# Side-chain swaps in a minibinder for a heptose phosphatase

The target is D,D-heptose 1,7-bisphosphate phosphatase from a Gemmatimonadota bacterium.

Target sequence: MSARRPAVLLDRDGTLNENLPQGVTRAGEFVPIPGAFEAVGRLTAAGWPVSVITNQSGISKGIVTREIVEAVHARCRELAAAHGGRFDAFYYADDLPGSGAPRRKPRPGMILEAAADHGYDLFRSYLVGDSSRDLLAARAAGCTPVLVLTGRGREALAAEGPAPEHVFEDLAAAVDWILARRS

Starting minibinder sequence: MSEEEEDLEELKYVFEIPVKQNGEERPLYYPAKDKDDLKKILADNYPLFKKFHDNGTLEFPEGFFEEVEKLLK

Computed backbone of the complex, before any changes:
């Protein structure tokens, strides 16, 4: 029987790298969050597949190119590899905010796409991110939402509505928790 | 208005698809502005939903694909 695999799905901006008001529009603006790529390495070493799920509306706004986004993702692969980490894939949506596009978070289309492509067991998977859109996208896909307080995470924590159940200071702390549950 | 506020504005409906994974019911929740928005979401995702169903990733409810096809005709 082909077994579907639990995975850790990651937001990029505010979770792997520092969030910027206009997003990362040039490769030189990319600043890793301390400990984030070591945490990807730890996930890989423990046998967890990892993919990135990111909104990149800057493409449709004309402030970043697909080539630059791909260069940033290549940099992510290099940083993770330095810690033995690996990504299955990077999924990004170029749709404008408020468009309602099915791939753009808070809708779950990219998560579902990743699961279909890589055989993820969504019920046993996590989406880690720094915004309410990440939490909603995870719930919509049947994943466990995990909030990190890097990036815009404190704003998401303070937002009106049901409090997030799983909140951590950063990706490294979230990964500590994920790995402890499966030990 | 922030991008997050724009993305969350007017998502007044949550469409629930009661799929199963590994024998367990795990509904998918699709936020939508209205019923026309829902039709667009279903049309855009129909090939992916079909792929999930056919390869066993998610089990969609009996009659789901027939109902979606009627809605999109």
């Amino acid at each position: 029987m082909s077994a579907r695999r639990p995975a850790v799905l990651l937001d990029r901006d505010g979770t792997l790298n520092e969030n910027l008001p206009q997003g990362v529009t040039r490769a030189g603006e990319f600043v890793p969050i301390p400990g984030a790529f070591e945490a990807v390495g730890r996930l890989t070493a423990a046998g967890w597949p990892v993919s990135v799920i990111t909104n990149q509306s800057g493409i449709s706004k004309g402030i970043v190119t697909r080539e630059i986004v791909e260069a940033v993702h290549a940099r992510c692969r290099e940083l993770a590899a330095a810690h033995g980490g690996r990504f299955d894939a990077f999924y990004y949506a170029d749709d404008l905010p408020g468009s309602g596009a099915p791939r753009r978070k808070p809708r779950p289309g990219m998560i579902l796409e990743a699961a279909a492509d890589h055989g993820y067991d969504l019920f046993r998977s996590y989406l880690v991110g720094d915004s309410s859109r990440d939490l909603l996208a995870a719930r919509a896909a049947g994943c466990t939402p995990v909030l990190v307080l890097t990036g815009r995470g404190r704003e998401a924590l303070a937002a009106e509505g049901p409090a997030p159940e799983h909140v951590f200071e950063d990706l490294a702390a979230a990964v500590d928790w994920i790995l402890a549950r499966r030990s | 208005m922030s991008e997050e506020e724009e993305d969350l504005e007017e998502l007044k409906y949550v469409f629930e698809i009661p799929v199963k994974q590994n024998g367990e019911e795990r509904p998918l929740y699709y936020p939508a502005k209205d019923k026309d928005d829902l039709k667009k979401i279903l049309a855009d995702n129909y090939p992916l939903f079909k792929k999930f169903h056919d390869n066993g990733t998610l089990e969609f409810p009996e009659g789901f694909f027939e109902e979606v096809e009627k809605l999109l005709k």

Every structure and binding outcome here is a computational prediction, and nothing has been measured.

## 1. What does P27E+T57Q do to the starting design?

The mutant ranks about level with the start, which remains the baseline. The binder's loop residue Thr57 rests against target Arg4, and the longer Gln57 keeps that contact while adding a hydrogen bond to the backbone of target Ala115. In the binder's second strand, position 27 only grazes the target as either proline or glutamate. Binder Gln21 and Leu28 lose some packing, which may offset the new bond.

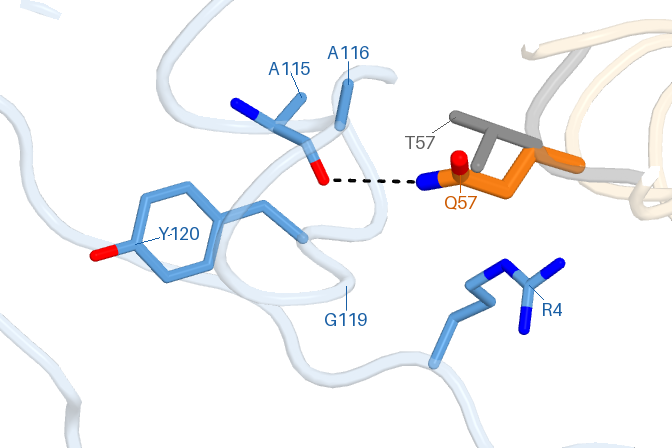
T57Q near target Arg4 and Ala115, with the old side chain in gray, the new one in orange and target residues in blue. Dashes in these pictures mark polar contacts in a single prediction; the text goes by what most predictions agree on, which may be fewer bonds.

## 2. How does D7E+E24D+L28K fare?

It scores below the baseline and is dropped. Asp7, in the binder's first helix, normally forms salt bridges with target Arg104 and Arg133 and a hydrogen bond to the Gly98 backbone. On the second strand, binder Glu24 touches target Phe123, and binder Leu28 meets target Leu112 and Ala141.

The mutant cannot be placed reliably, so its contacts are unknown. A longer acid might misalign the Asp7 network, and lysine might suit a nonpolar spot poorly, but no swap can be singled out.

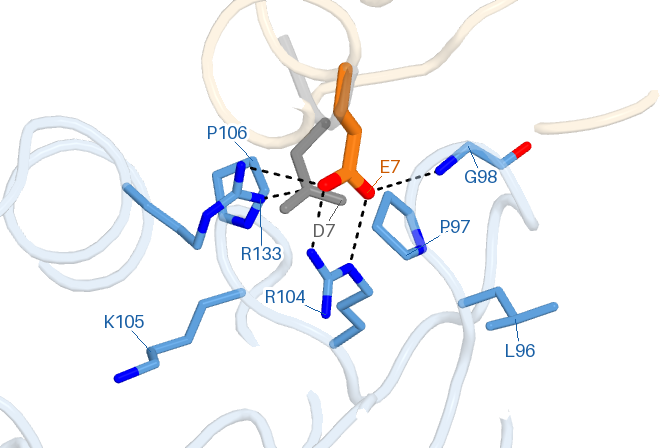
D7E among target Pro97, Gly98, Arg104 and Arg133.

## 3. What comes of N22D+K51L?

This pair outperforms the baseline in silico by a wide margin, and both swaps carry forward. The binder's loop residue Asn22 hydrogen-bonds to target Arg4 and Asp121. Asp22 makes a salt bridge with that arginine, though it also sits near the like charge of Asp121.

In the binder's second helix, Lys51 gives up a salt bridge to target Asp117, and Leu51 only brushes target Ala116. Farther away, binder Glu10 and Leu11 gain contacts while Asp7 and Leu8 leave target Pro106. The new charge pair is a plausible source of the gain, but neither swap is tested alone.

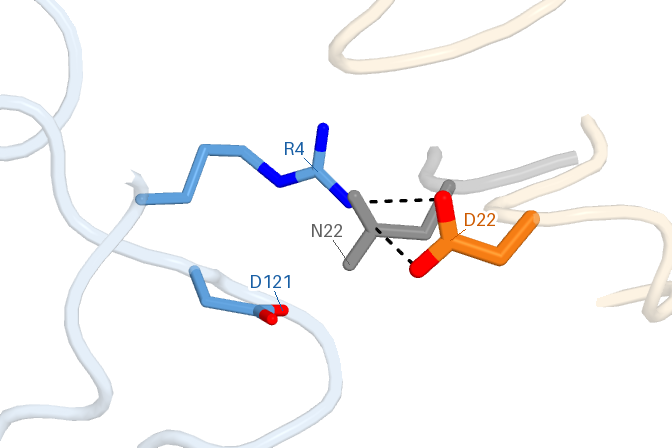
N22D beside target Arg4 and Asp121.

## 4. What happens next door with Q21E?

The swap is predicted to be very damaging, and the baseline stands. Gln21, in the binder's first strand, hydrogen-bonds to target Asp121 and lies against Phe123. The mutant has no dependable modelled position. Glutamate has nearly the same shape as glutamine but lacks its hydrogen-bond donor, and its charge probably repels both target Asp121 and the binder's own Asp22.

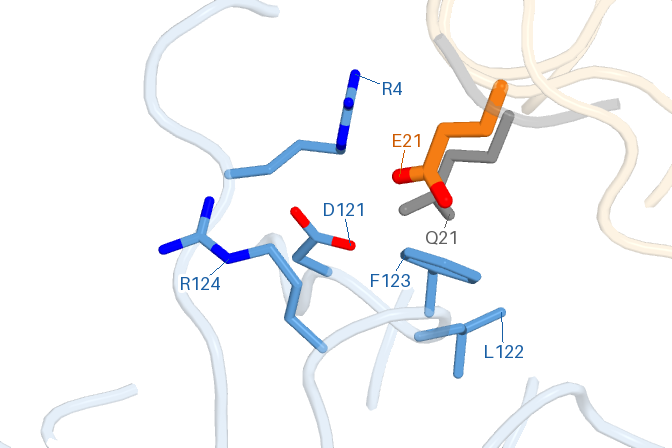
Q21E laid onto the earlier design's pose, near target Arg4, Asp121 and Phe123.

## 5. Where does L8R+E24D rank?

It ranks far worse, so neither swap stays. Binder Leu8, on the first helix, leans on target Arg133, while binder Glu24 makes only glancing contact with target Phe123. The prediction settles on no convincing complex. Putting an arginine beside another arginine could cause repulsion, although the shorter acid at position 24 may also contribute.

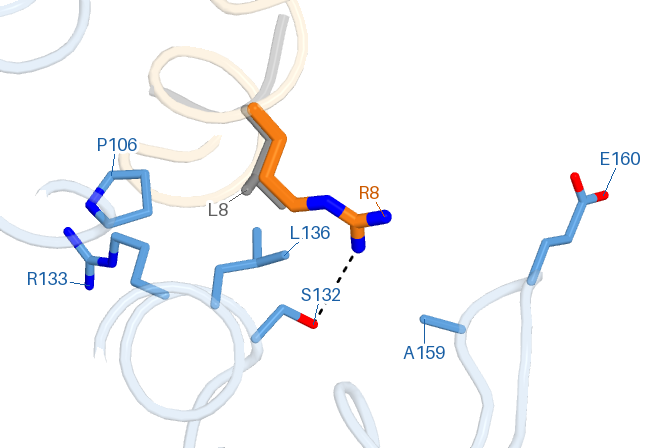
L8R near target Pro106, Arg133 and Leu136.

## 6. What is the effect of D37Q?

The mutant falls far below the baseline and is discarded. Asp37, in the binder's second helix, forms a salt bridge with target Arg107. With the neutral, longer glutamine there, no trustworthy arrangement emerges. Since this is a single swap, it suggests that the charge pair helps anchor the binder.

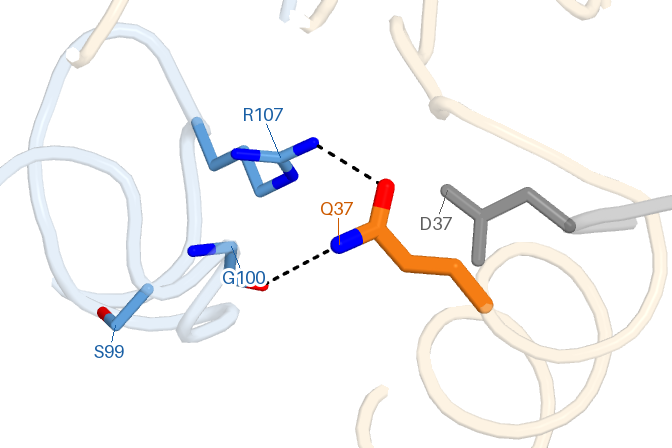
D37Q with target Ser99, Gly100 and Arg107.

## 7. How does R26K compare?

It ranks better and becomes the baseline. At this position on the binder's second strand, arginine and lysine both lie against target Phe123. The gains appear nearby: binder Val19 now reaches Phe123, and binder Tyr29 makes a backbone-to-backbone hydrogen bond with target Arg139. Lysine keeps the charge with a smaller tip, which may let the strands settle more closely.

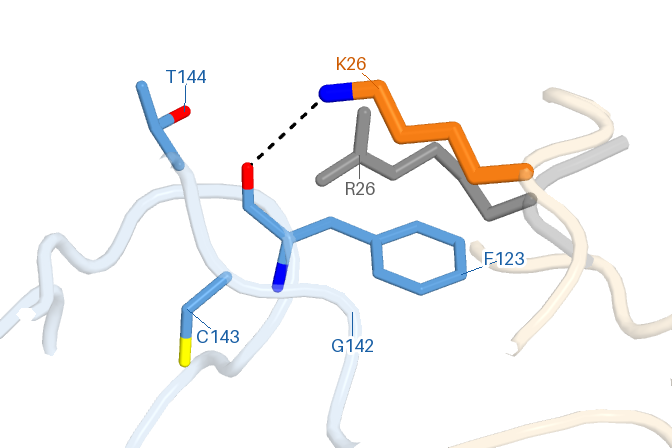
R26K beside target Phe123 and Gly142.

## 8. What about E3L+L11I+E24D?

The trio underperforms heavily in silico and is set aside. Glu3, on the binder's first helix, hydrogen-bonds to target Ser57 and forms salt bridges with Lys61 and Arg104. A leucine side chain can do neither, making it a natural suspect. However, the mutant cannot be positioned with confidence, and it also alters binder Leu11, a loop residue touching target Pro106, and binder Glu24 at the fringe of the interface.

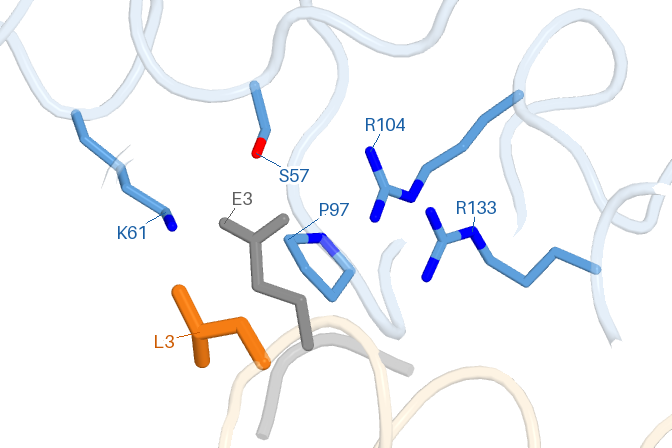
E3L near target Ser57, Lys61 and Arg104.

## 9. What does L11V+K26A change?

It scores far below the baseline, which is retained. Both smaller side chains keep their partners: binder Val11 still touches target Pro106, and binder Ala26 still touches target Phe123. Around them, binder Ile41 gains contact with target Arg107, but binder Val19, Tyr30 and Pro31 lose target Phe123, Arg107 and Pro106, respectively. One or both trimmed residues may help to position their neighbors.

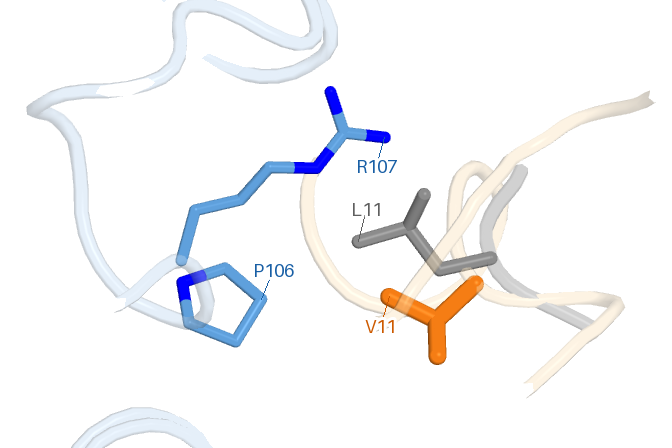
L11V beside target Pro106 and Arg107.

## 10. How does the design respond to P47D?

The mutant ranks much worse and is not kept. Position 47, in the binder's second helix, has no consistent target contact before or after, so direct interactions do not explain the result. Binder Leu11, Leu28 and Tyr29 lose contacts while Tyr30 and Ile41 gain others, hinting at an indirect change in the binder's shape.

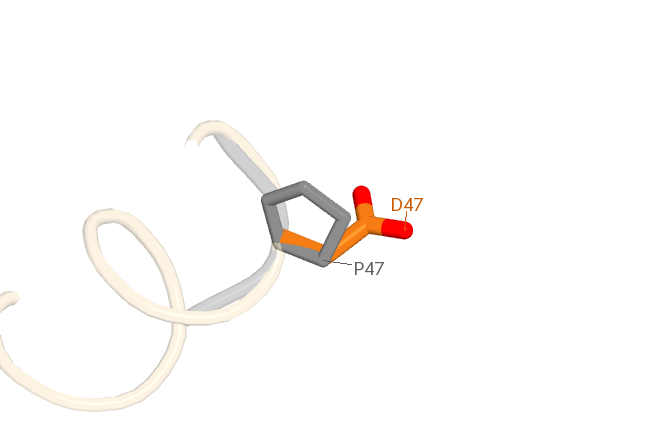
P47D, with no target residue close enough to be drawn.

## 11. What does Q21H do?

The prediction is that it is strongly damaging, leaving the baseline in place. On the binder's first strand, His21 preserves glutamine's hydrogen bond to target Asp121 and its contact with Phe123, and it also hydrogen-bonds to target Arg4. The cost may lie elsewhere: binder Tyr29 loses its backbone bond to target Arg139, and binder Leu11 and Tyr30 lose packing. Fitting the rigid ring perhaps nudges the rest of the binder.

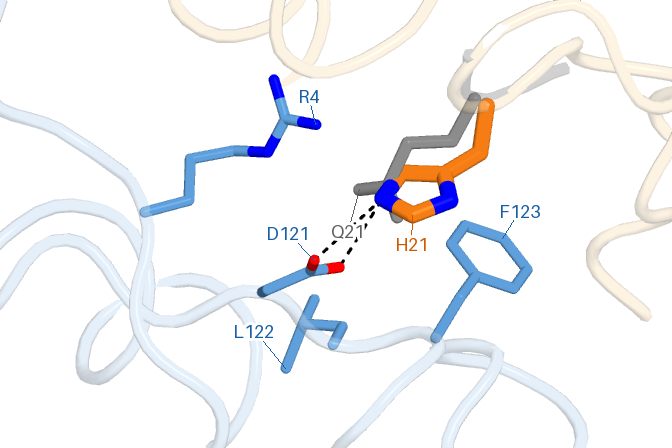
Q21H among target Arg4, Asp121 and Phe123.

## 12. Where does E4D+Q21H+Y30L land?

The combination is predicted to be tolerated, roughly tying the baseline without replacing it. On the first helix, binder Glu4 contacts target Ser132 and Arg133, whereas Asp4 hydrogen-bonds to target Ser131 and forms salt bridges with Arg133 and Arg152. Binder His21 again bonds to target Arg4 and Asp121. On the second strand, binder position 30 moves from target Arg107 and Pro108 to Ala140.

Given how poorly Q21H ranks alone, one or both companion swaps apparently compensate for it.

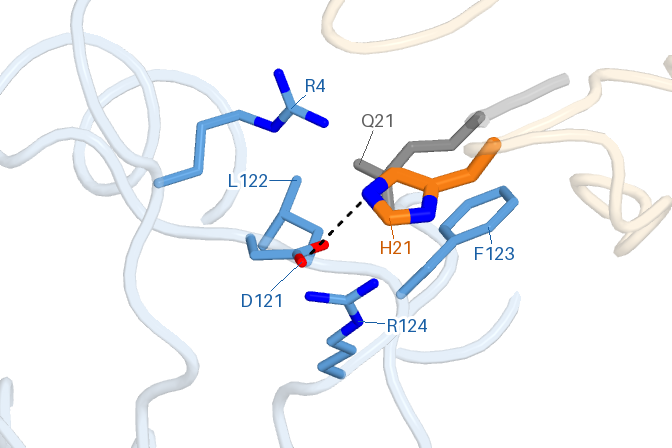
Q21H with target Arg4, Asp121, Phe123 and Arg124.

## 13. How does Q21H+Y29K+L48Y perform?

It scores above the baseline, and all three swaps are adopted. In the binder's second helix, Leu48 covers target Leu112 and Glu113, and the larger Tyr48 extends to Ala116. On the second strand, binder Lys29 keeps the backbone bond to target Arg139 and adds another to Ala140.

Binder His21 retains the hydrogen bond to target Asp121 and nestles against Phe123 and Arg124. Meanwhile, binder Asp22 gains a salt bridge to target Arg124, despite nearing Asp121, and binder Tyr30 bonds to the backbone of target Ala140. How a design with His21 fares evidently depends on its other residues.

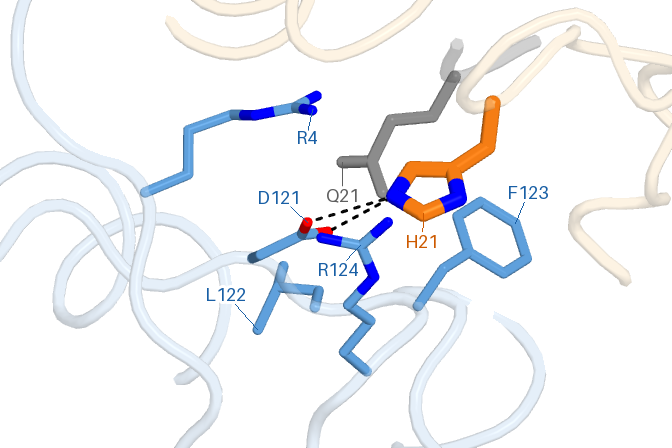
Q21H next to target Asp121, Phe123 and Arg124.

## 14. What does Y30L do on its own?

The ranking hardly moves, and Tyr30 stays. Leucine at this binder strand position keeps contact with target Ala140 but gives up target Pro108 and the hydrogen bond to the Ala140 backbone. Binder Phe49 picks up target Leu112, while binder Pro31 loses target Leu136. The tyrosine's hydrogen bond thus seems dispensable.

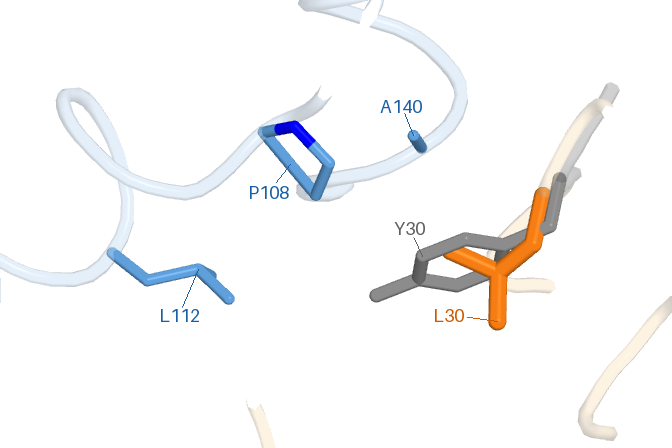
Y30L near target Pro108, Leu112 and Ala140.

## 15. What follows from K26Q+N45L?

This mutant scores on a par with the baseline and is not carried forward. Binder Gln26 rests on target Phe123 as lysine does, suggesting that this strand contact needs no positive charge. In the second helix, binder Leu45 keeps asparagine's contact with target Leu112 and also reaches Pro108. The pair brings no net gain, though opposing effects could be cancelling.

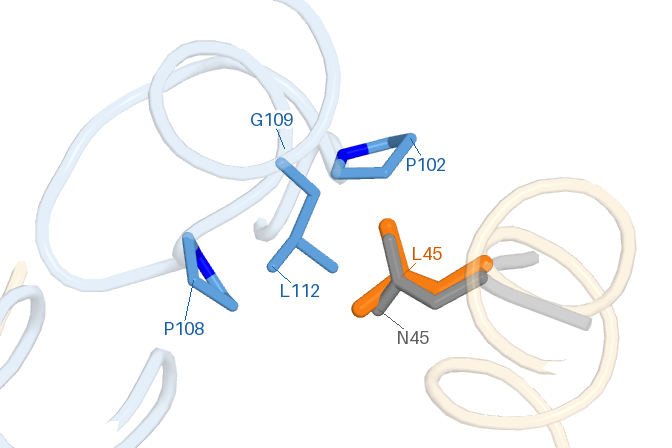
N45L beside target Pro108 and Leu112.

## 16. How does A32M+D37A+I41S turn out?

It ranks far worse and is rejected. In the binder's second helix, Asp37 pairs with the charge of target Arg107 while Ile41 presses against the same residue. Neither Ala37 nor Ser41 holds a steady target contact, and binder Pro31 also loses its backbone hydrogen bond to Arg107. Binder position 32, on the second strand, only skims that arginine as alanine or methionine. Releasing Arg107 is the likely cause, in line with D37Q.

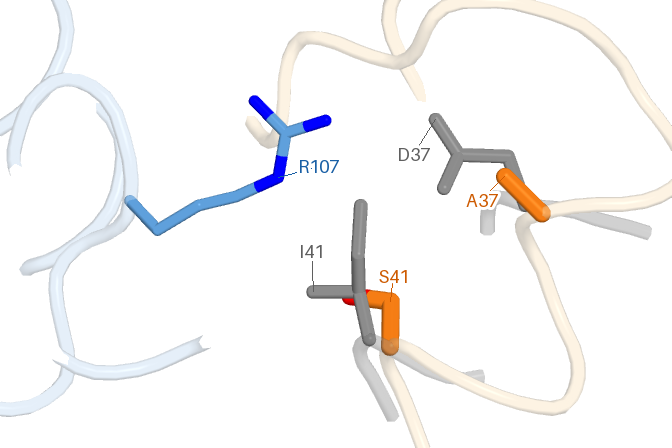
I41S and D37A around target Arg107.

## 17. What happens with the reversal Y48L?

It underperforms sharply in silico, so Tyr48 remains. Back on the binder's second helix, leucine reaches only target Leu112, where tyrosine also covers Glu113 and Ala116. Binder Leu51 loses target Ala116 too, and binder His21 loses packing against target Asp121 and Arg124. This single swap shows that Tyr48 matters to the prediction in this background, probably because its broad ring seats one helix against the other.

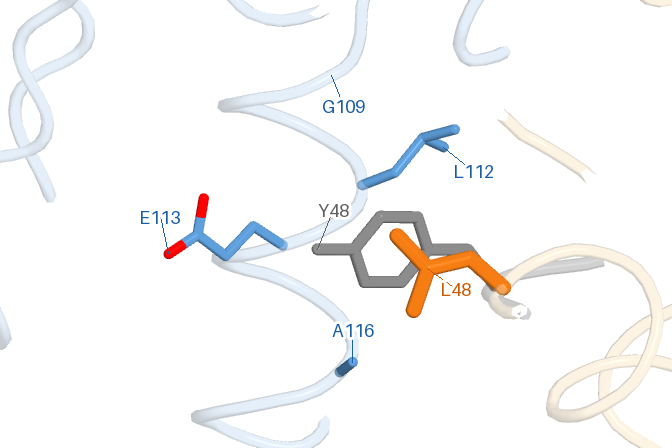
Y48L facing target Leu112, Glu113 and Ala116.

## The resulting design and what this target wants

The best design overall is mutant 13, which carries Q21H+N22D+R26K+Y29K+L48Y+K51L. It ranks far better than the start, and its interface is predicted with confidence.

Final sequence: MSEEEEDLEELKYVFEIPVKHDGEEKPLKYPAKDKDDLKKILADNYPYFKLFHDNGTLEFPEGFFEEVEKLLK

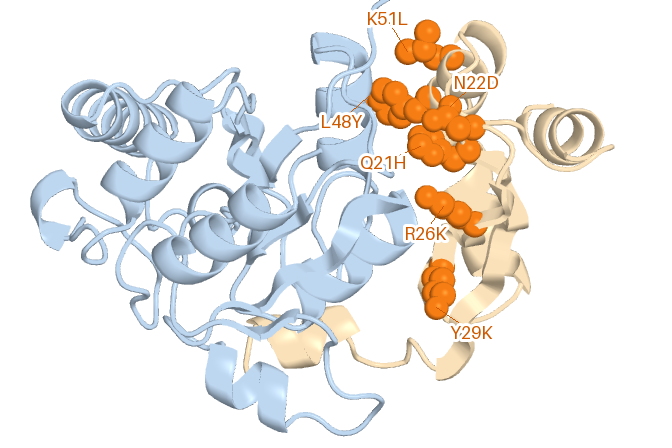
The whole final complex, with the target in pale blue, the binder in pale orange and side chains that differ from the start as orange spheres.

The predictions favor acidic side chains facing the target's basic residues. Binder Glu3 and Asp7 serve the patch formed by target Lys61, Arg104 and Arg133, while binder Asp22 meets target Arg4 and Arg124. Binder Asp37, supported by Ile41 and the Pro31 backbone, holds target Arg107. Of these acids, only Asp37 is tested by a single swap.

They also favor broad nonpolar cover over target Leu112 and Ala116, supplied by binder Tyr48 alongside Leu51 and Phe52. Along the binder's strands, Val19, His21, Lys26 and Leu28 gather around target Phe123, with lysine preferred to arginine at position 26. The backbone of binder residue 29 pairs with target Arg139 and Ala140, and binder position 30 accepts tyrosine or leucine.

In the binder, the predictions argue against glutamine at 37, shrinking Tyr48 to leucine, aspartate at 47, glutamate at 21, and introducing His21 alone. Mutants that put arginine at 8, leucine at 3 or glutamate at 7, or that trim positions 11 and 26, also rank poorly, although the responsible swap in each is uncertain.